The target is the bacterial citrate lyase acyl carrier protein.

Target sequence: MSDILKTAQAGTLESADIMITVSAAELGSGIRIELVSPTMKQYGAQIRQTIGKVLTANGIADAVVHANDKGALDYTIEARTQTAIDRALGRGGN

Starting antibody Fv, numbered sequentially along each chain: VH: EVQLVQSGAEVKKPGSSVKVSCKASGYTFTDYGISWVRQAPGQGLEWMGEISLAFGKAYYAQKFQGRVTITADESTSTAYMELSSLRSEDTAVYYCARTDEFSIVLDYWGQGTLVTVSS VL: NFMLTQPHSVSESPGKTVTISCTRSSGSIGRYIVQWYQQRPGSAPTTVIYRNSNRFSGVPDRFSGSIDSSSNSASLTISGLKTEDEADYYCQSYELSTHYYVFGGGTKLTVL

Structure prediction before any mutation:
Amino acid sequence: MSDILKTAQAGTLESADIMITVSAAELGSGIRIELVSPTMKQYGAQIRQTIGKVLTANGIADAVVHANDKGALDYTIEARTQTAIDRALGRGGN
Amino acid sequence: EVQLVQSGAEVKKPGSSVKVSCKASGYTFTDYGISWVRQAPGQGLEWMGEISLAFGKAYYAQKFQGRVTITADESTSTAYMELSSLRSEDTAVYYCARTDEFSIVLDYWGQGTLVTVSS
Amino acid sequence: NFMLTQPHSVSESPGKTVTISCTRSSGSIGRYIVQWYQQRPGSAPTTVIYRNSNRFSGVPDRFSGSIDSSSNSASLTISGLKTEDEADYYCQSYELSTHYYVFGGGTKLTVL
């Protein structure tokens, strides 16, 4: 398992938002992203790369991510992914 | 097999511009970025910028902002770096490299293009 | 932007083990991701290690990468040194806020 302490979530299912859920994964499994998006064909690769980039930049090598996109812009995706990571690592507090 | 093949060496005068090409093959060109990295004689690697084909956007190191333009032609799988207002300190080998933005690595590199700026 | 500091040079005998350090100047909370590149004289860089410890395709298992979050540093370790390992080695990281790829200054490895 990576440094992930718990499954954690950020975002909403409202229009122009994305719900990001980050869970621990087995050591060496890599980052796996399960994406649901109304713009999958047009922006799916972009959304995946944004999520993966944020995870990797935070030193996370192994994780499962569920992403339910409702048309979020890249800035929103970055912000929600960062918040979910912080929560999953126990950094975000309450 | 991933390959990045760059255009040949160039000799330029101060104040002119240079445009280096980088032809990619062996992968889906639009799934990755292309970074440009230079290396002055006897010096280290210096990242100049990237064109991200997945995002359709170019990013530039602040040092080069305003002098560098990075573009790509998807139909030929070719990226370009143009550096303007050349000075003698721009003499360097210029590399292109495929950027895996997911893993944040420059995983495959071109052979390099020597640009010499002299009067 | 943060900086990555490497020793200017290291040397060691064939068959021995060498470690090359890469120290980050700021940002100390365990958020350290590092790649390593090898550049032989007159050649383009090639990828050795990515995401701290993963060997790139074709890289011998005598190359290993590690990270120490407490000291904000990464290490490339080469065991069973061969003369062909003589090269410059660069670490690289990434600053998300500026979308900037940061290289260390490079380390010249001499195999004596």

All structures and effects on binding described here are computed by a model, not measured.

The first candidate combines light I33F, F56P and Y94F, and predicted binding is reduced. In the parent, the best design so far, light I33 rests against target T56 and G59, light Y94 lies on target K53 and A57, and light F56 makes no steady contact. The mutant cannot be placed on the target with confidence, so its own contacts are unknown.

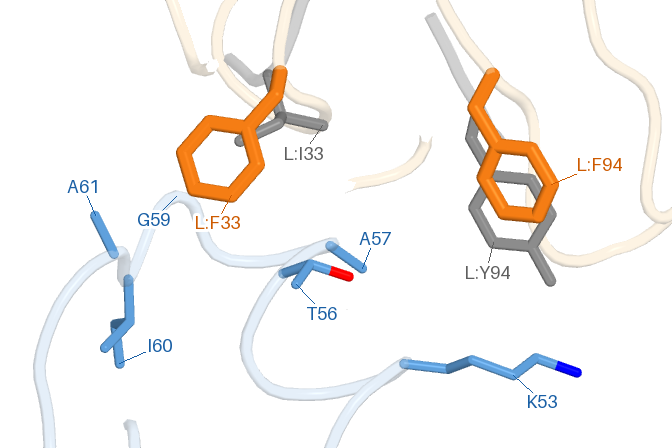
Light I33F and Y94F near target K53, T56, A57 and G59, with old side chains in gray, new ones in orange and target residues in blue. The close-ups each come from a single predicted structure, whose polar contacts are dashed; the text counts only contacts that most of the models share.

Pairing light Y32K with light Y94F also reduces predicted binding. Light Y32 has no stable partner, and light Y94F keeps the ring that meets target K53 and A57, removing only its hydroxyl. No reliable complex emerges, and the parent's contacts offer little explanation.

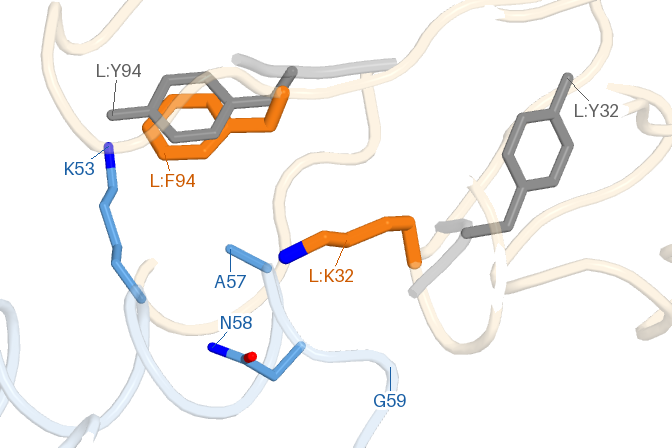
Light Y94F and Y32K beside target K53, A57, N58 and G59.

With heavy E101Y and light R31L, predicted binding is reduced. Heavy E101 only grazes target Q49 and K53. Light R31 sits close to target R91, a like charge, but also packs against it. Leucine would remove the repulsion and perhaps the packing too, but the binding mode becomes uncertain and either mutation could be responsible.

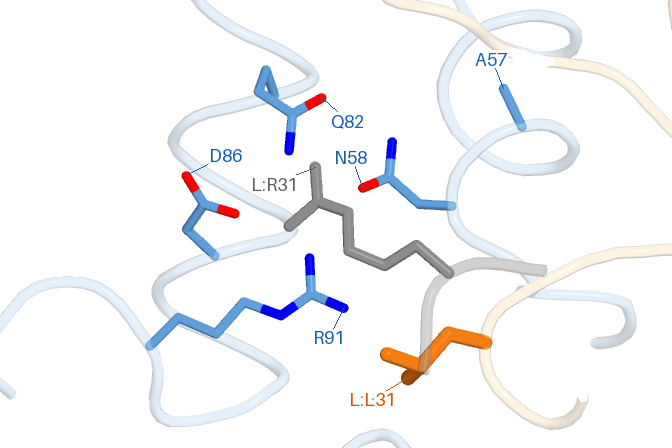
Light R31L with target N58, Q82, D86 and R91.

Heavy D31H together with heavy F102H reduces predicted binding. In the parent, the heavy D31 backbone hydrogen-bonds to target Q49, while heavy F102 packs against target I31, I33 and G52 and makes a backbone hydrogen bond to target T56. Histidine may be too polar for that greasy patch, though there is no dependable mutant structure to check.

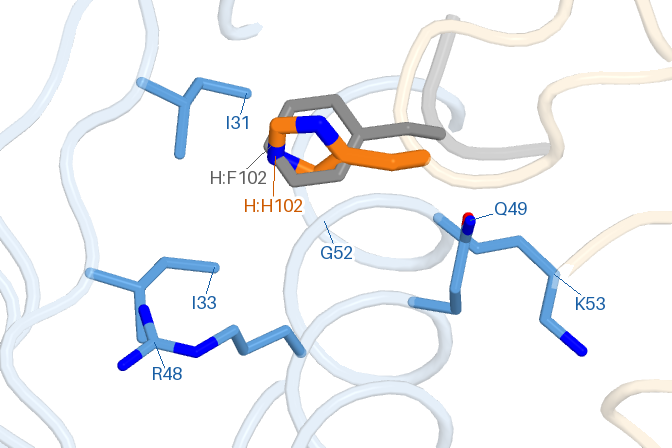
Heavy F102H among target I31, I33, R48, Q49 and G52.

Next come heavy E101L and light F56P, and predicted binding is reduced. Heavy E101 is a marginal contact and light F56 has no regular one, so lost interactions hardly explain why the complex becomes poorly defined. Proline restricts the backbone and might disturb CDR-L2, but it is not tested alone.

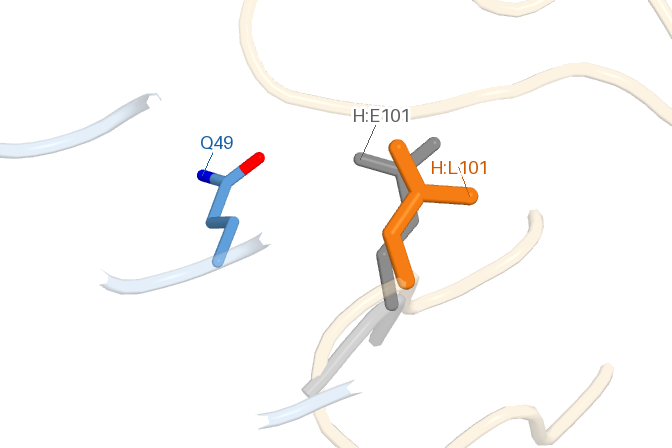
Heavy E101L next to target Q49.

Light I33W on its own reduces predicted binding. The isoleucine lies against target T56 and G59, and contact with a glycine means a close approach to the main chain. The mutant has no convincing placement, and a reasonable inference is that an indole is too large here.

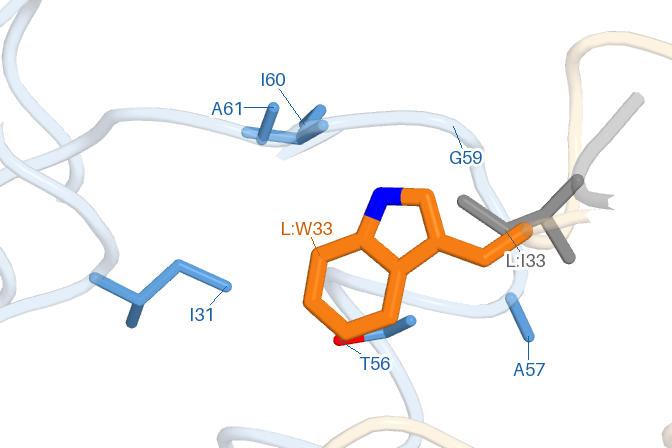
Light I33W laid onto the parent's pose, near target T56, G59, I60 and A61.

The candidate carrying light I33F and E95D likewise shows reduced predicted binding. Light E95 has no lasting contact to lose, whereas light I33 again trades its fit against target T56 and G59 for an aromatic ring. The new contacts are unresolved, but the result agrees with a site short of room.

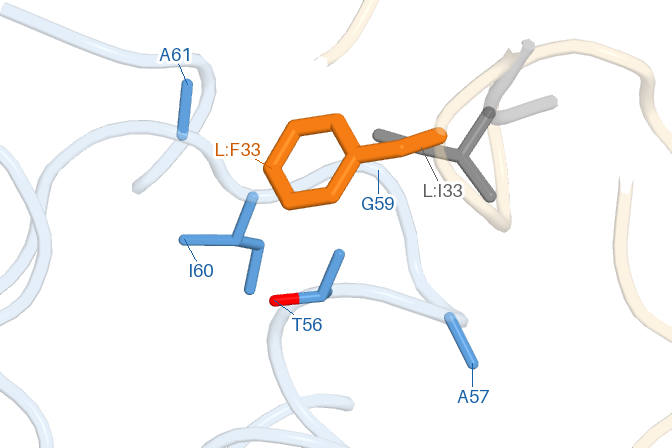
Light I33F overlaid on the parent's pose, with target T56, G59, I60 and A61.

Predicted binding is reduced when heavy D31Y, heavy A54Y and light R51V are made together. The two heavy residues hydrogen-bond through their backbones to target Q49 and Q46 respectively, and light R51 reaches the backbone of target A61. A valine side chain cannot make that bond, and two tyrosines could crowd the helix. Without a trustworthy complex, both remain conjectures.

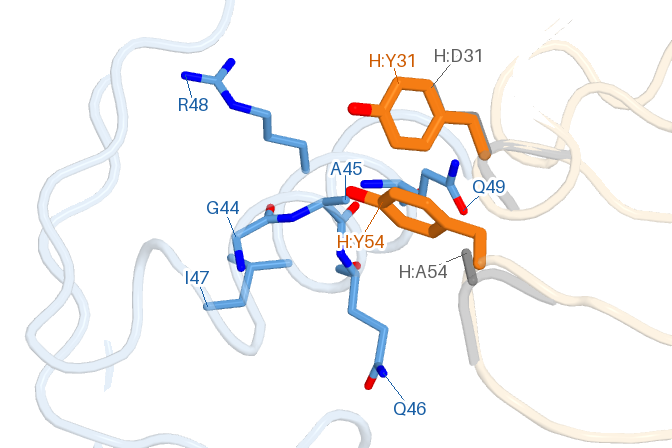
Heavy A54Y and D31Y placed on the parent's pose, along target G44 to Q49.

Heavy F102I with light Y32K greatly improves predicted binding, and this candidate becomes the parent. Where the phenylalanine touched target I31, I33 and G52, heavy I102 settles against target R48 and Q49. Light K32 just brushes target G59.

The surroundings shift as well. Heavy E101 now packs against target Q49, and light R51 gains contact with target I31 and a hydrogen bond to the target I60 backbone. Packing is lost between heavy I104 and target A57, light R31 and target R91, and light Y94 and target K53. A smaller but still hydrophobic residue may let CDR-H3 seat differently, although the gain belongs to the pair of mutations.

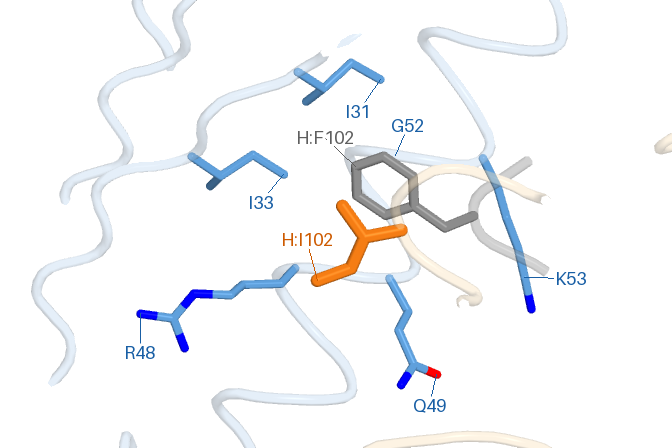
Heavy F102I with target I31, I33, R48, Q49 and G52.

On this parent, heavy F55K sharply reduces predicted binding. The phenylalanine lies across target Q46 and Q49, and the lysine variant has no well-defined position on the target. In this setting the flat ring seems to supply packing that the flexible, charged side chain does not make up for.

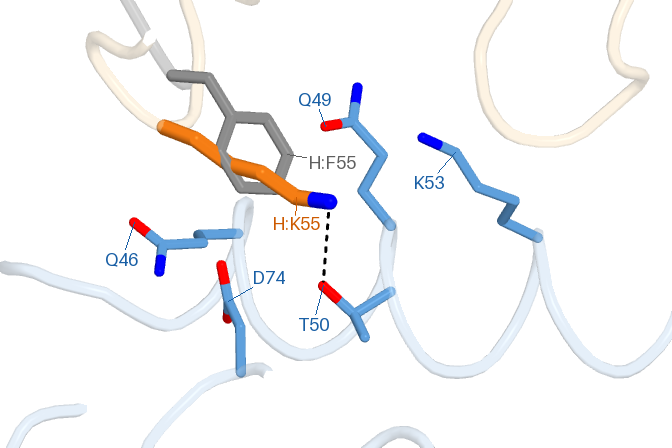
Heavy F55K near target Q46, Q49, T50, K53 and D74.

Light R51Y, N54S and Y94D together leave predicted binding greatly reduced. In the parent, light R51 contacts target I31 and hydrogen-bonds to target T56 and the backbones of target I60 and A61. Light N54 bonds to target D62 and the backbones of target S29 and G30, while light Y94 only skims the surface. Disrupting this CDR-L2 network is a plausible cause, though the mutant complex is too uncertain to inspect.

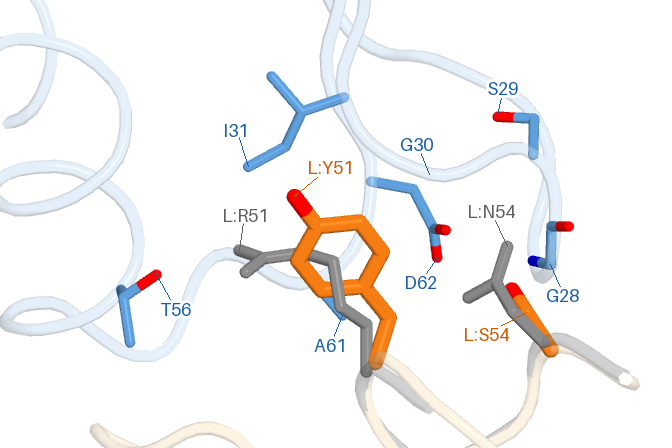
Light R51Y and N54S set onto the parent's pose, with target G28 to I31, T56, A61 and D62.

A large reduction in predicted binding follows heavy F55L with light Y94D. Leucine keeps hydrophobic character but gives up the ring lying on target Q46 and Q49. Aspartate might seem suited to target K53, which light Y94 touches faintly, yet no credible complex appears to support such a pairing.

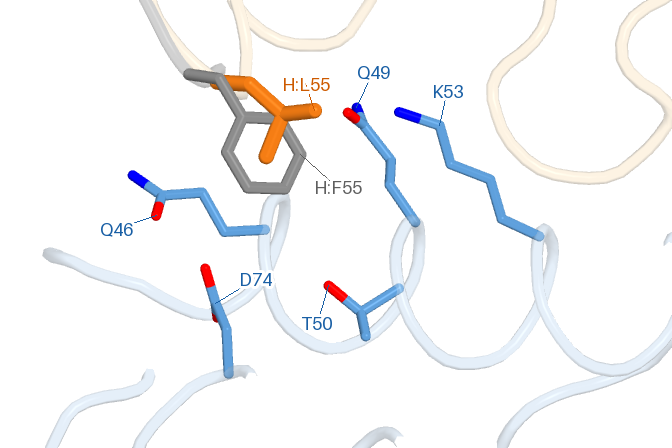
Heavy F55L superposed on the parent's pose, beside target Q46, Q49 and D74.

Heavy D31Y plus light G30L strongly reduces predicted binding. Heavy D31 holds target Q49 through its backbone, which tyrosine could in principle also do, and light G30 has no consistent contact. The mutant's placement is unclear. Added bulk or the loss of glycine's flexibility may matter, but the contacts do not settle it.

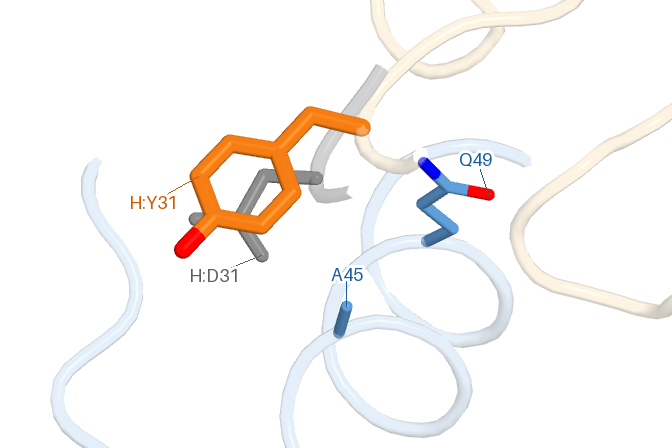
Heavy D31Y alongside target A45 and Q49.

For heavy F55H and I104H, predicted binding is much reduced. The parent residues pack against the same target helix, heavy F55 at target Q46 and Q49 and heavy I104 at target T56. The new geometry is undetermined, but burying polar imidazoles without suitable hydrogen-bond partners could be costly.

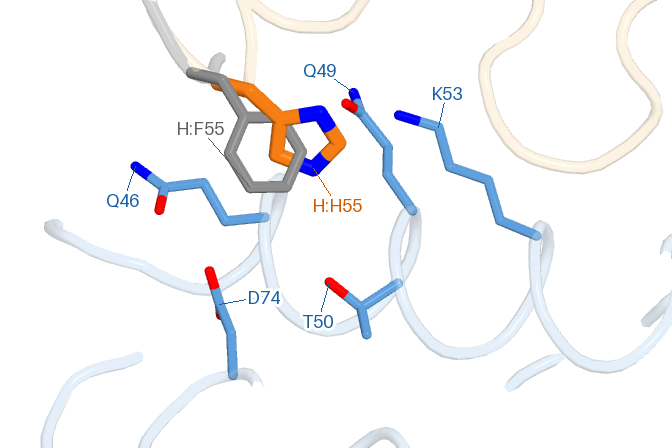
Heavy F55H laid onto the parent's pose, near target Q46, Q49, T50 and K53.

Combining heavy F55T with light G30W and I33N reduces predicted binding steeply. The mutations remove the ring from target Q46 and Q49, replace a loop glycine with the largest side chain, and put an amide where light I33 fits against target T56, G59 and A61. Any of these could explain why the model finds no settled arrangement.

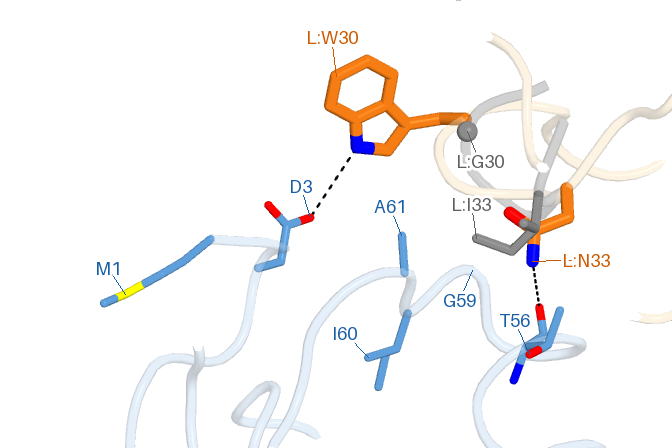
Light I33N and G30W with target M1, D3, T56, G59 and A61.

Heavy A54L and I102E give greatly reduced predicted binding. Heavy A54 sits against target A45 with a backbone hydrogen bond to target Q46, so space may be limited. Heavy I102 packs against target R48 and Q49, and although glutamate could pair with the arginine, no reliable structure shows it. As with histidine, the result is compatible with a nonpolar preference at heavy 102.

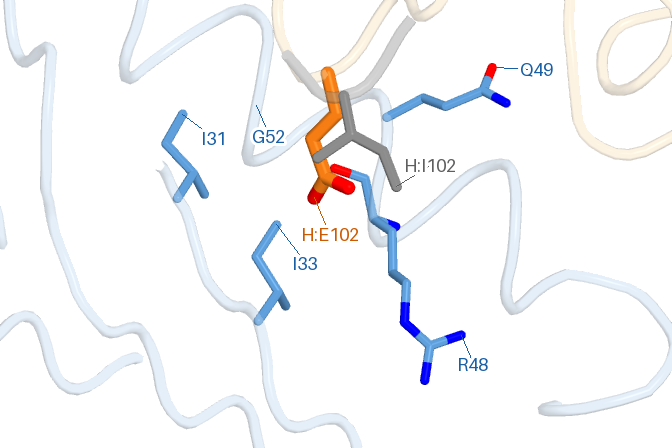
Heavy I102E overlaid on the parent's pose, among target I31, I33, R48, Q49 and G52.

The single mutation heavy I104L improves predicted binding and is carried forward. Isoleucine packed against target T56, while leucine reaches target K53 as well. Nearby, heavy I102 gains contact with target G52 and a backbone hydrogen bond to target T56, and light R31 forms a main-chain hydrogen bond with target G59. Light R51 gives up its contact with target I31 and its bonds to target T56 and I60. Moving the branch one carbon outward apparently fits the helix well enough to outweigh those losses.

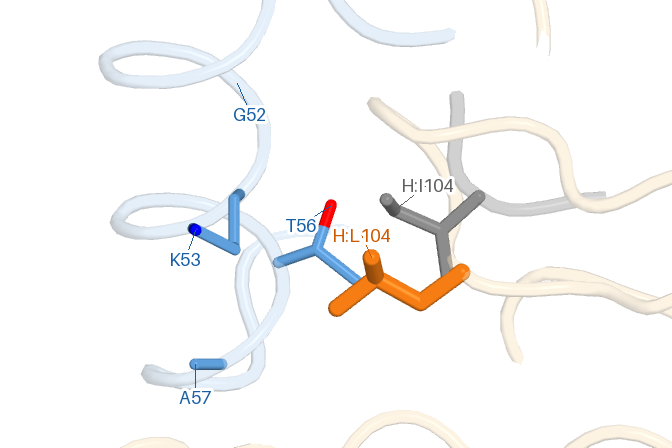
Heavy I104L against target G52, K53, T56 and A57.

With heavy F55K, heavy E101L and light H99N, predicted binding is improved, and all three are kept. In the parent, heavy F55 now lies against target Q46 and D74. Heavy K55 retains the Q46 contact, hydrogen-bonds to target T50 and forms a salt bridge with target D74, despite the like charge of target K53 nearby. Heavy L101 packs against target Q49 as the glutamate did, and light N99, like the histidine, only grazes target K53.

The salt bridge is an attractive explanation, but heavy F55K alone sharply reduced predicted binding on an earlier parent. Its value therefore seems to depend on heavy L104, on its companion mutations, or on both.

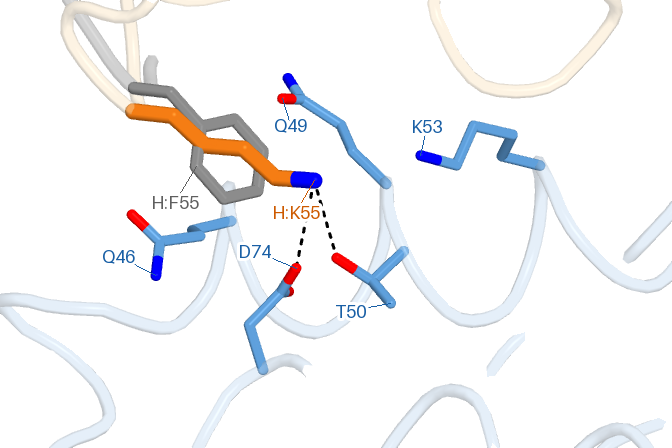
Heavy F55K surrounded by target Q46, Q49, T50, K53 and D74.

This candidate is the best overall, with a confidently modelled interface and predicted binding greatly improved over the start. It carries heavy F55K, E101L, F102I and I104L, and light Y32K and H99N.

Final sequence: VH: EVQLVQSGAEVKKPGSSVKVSCKASGYTFTDYGISWVRQAPGQGLEWMGEISLAKGKAYYAQKFQGRVTITADESTSTAYMELSSLRSEDTAVYYCARTDLISLVLDYWGQGTLVTVSS VL: NFMLTQPHSVSESPGKTVTISCTRSSGSIGRKIVQWYQQRPGSAPTTVIYRNSNRFSGVPDRFSGSIDSSSNSASLTISGLKTEDEADYYCQSYELSTNYYVFGGGTKLTVL

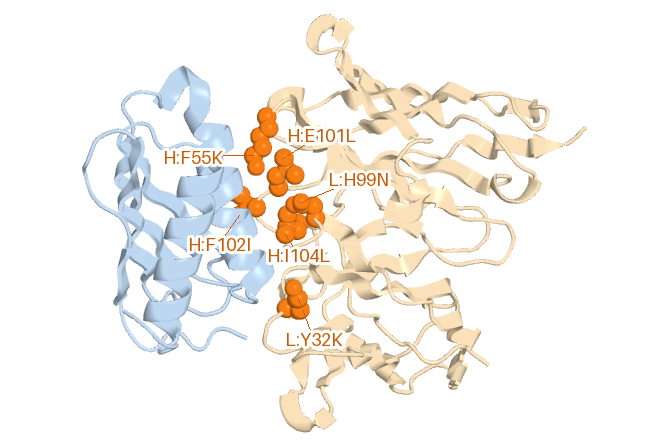
The whole final complex, with the target in pale blue, the binder in pale orange and side chains that differ from the start as orange spheres.

The predictions favor a binder that lays medium-sized aliphatic side chains along the target helix from Q46 to A57. In CDR-H3, heavy L101 covers target Q49, heavy I102 meets target I31 and G52, and heavy L104 spans target K53 and T56. Only the benefit of heavy L104 is shown in isolation. Light Y94 and L96 extend the packing over target K53 and A57, and compact light I33 fits target T56 and the G59 to A61 loop.

Around this core, the favored design places polar groups where they have partners. Light R31, K32 and R51 hydrogen-bond to the backbone of target G59, A57 and G28 respectively, and the heavy D31 backbone holds target Q49. Lysine at heavy 55 suits target T50 and D74, though only with the final set of mutations around it.

The predictions argue against aromatic bulk at light 33 and against removing the heavy 55 ring without compensating contacts. More tentatively, since these mutations came in groups, they disfavor polar residues at heavy 102 and 104, larger side chains at heavy 31, heavy 54 and light 30, and replacement of light R51 or Y94.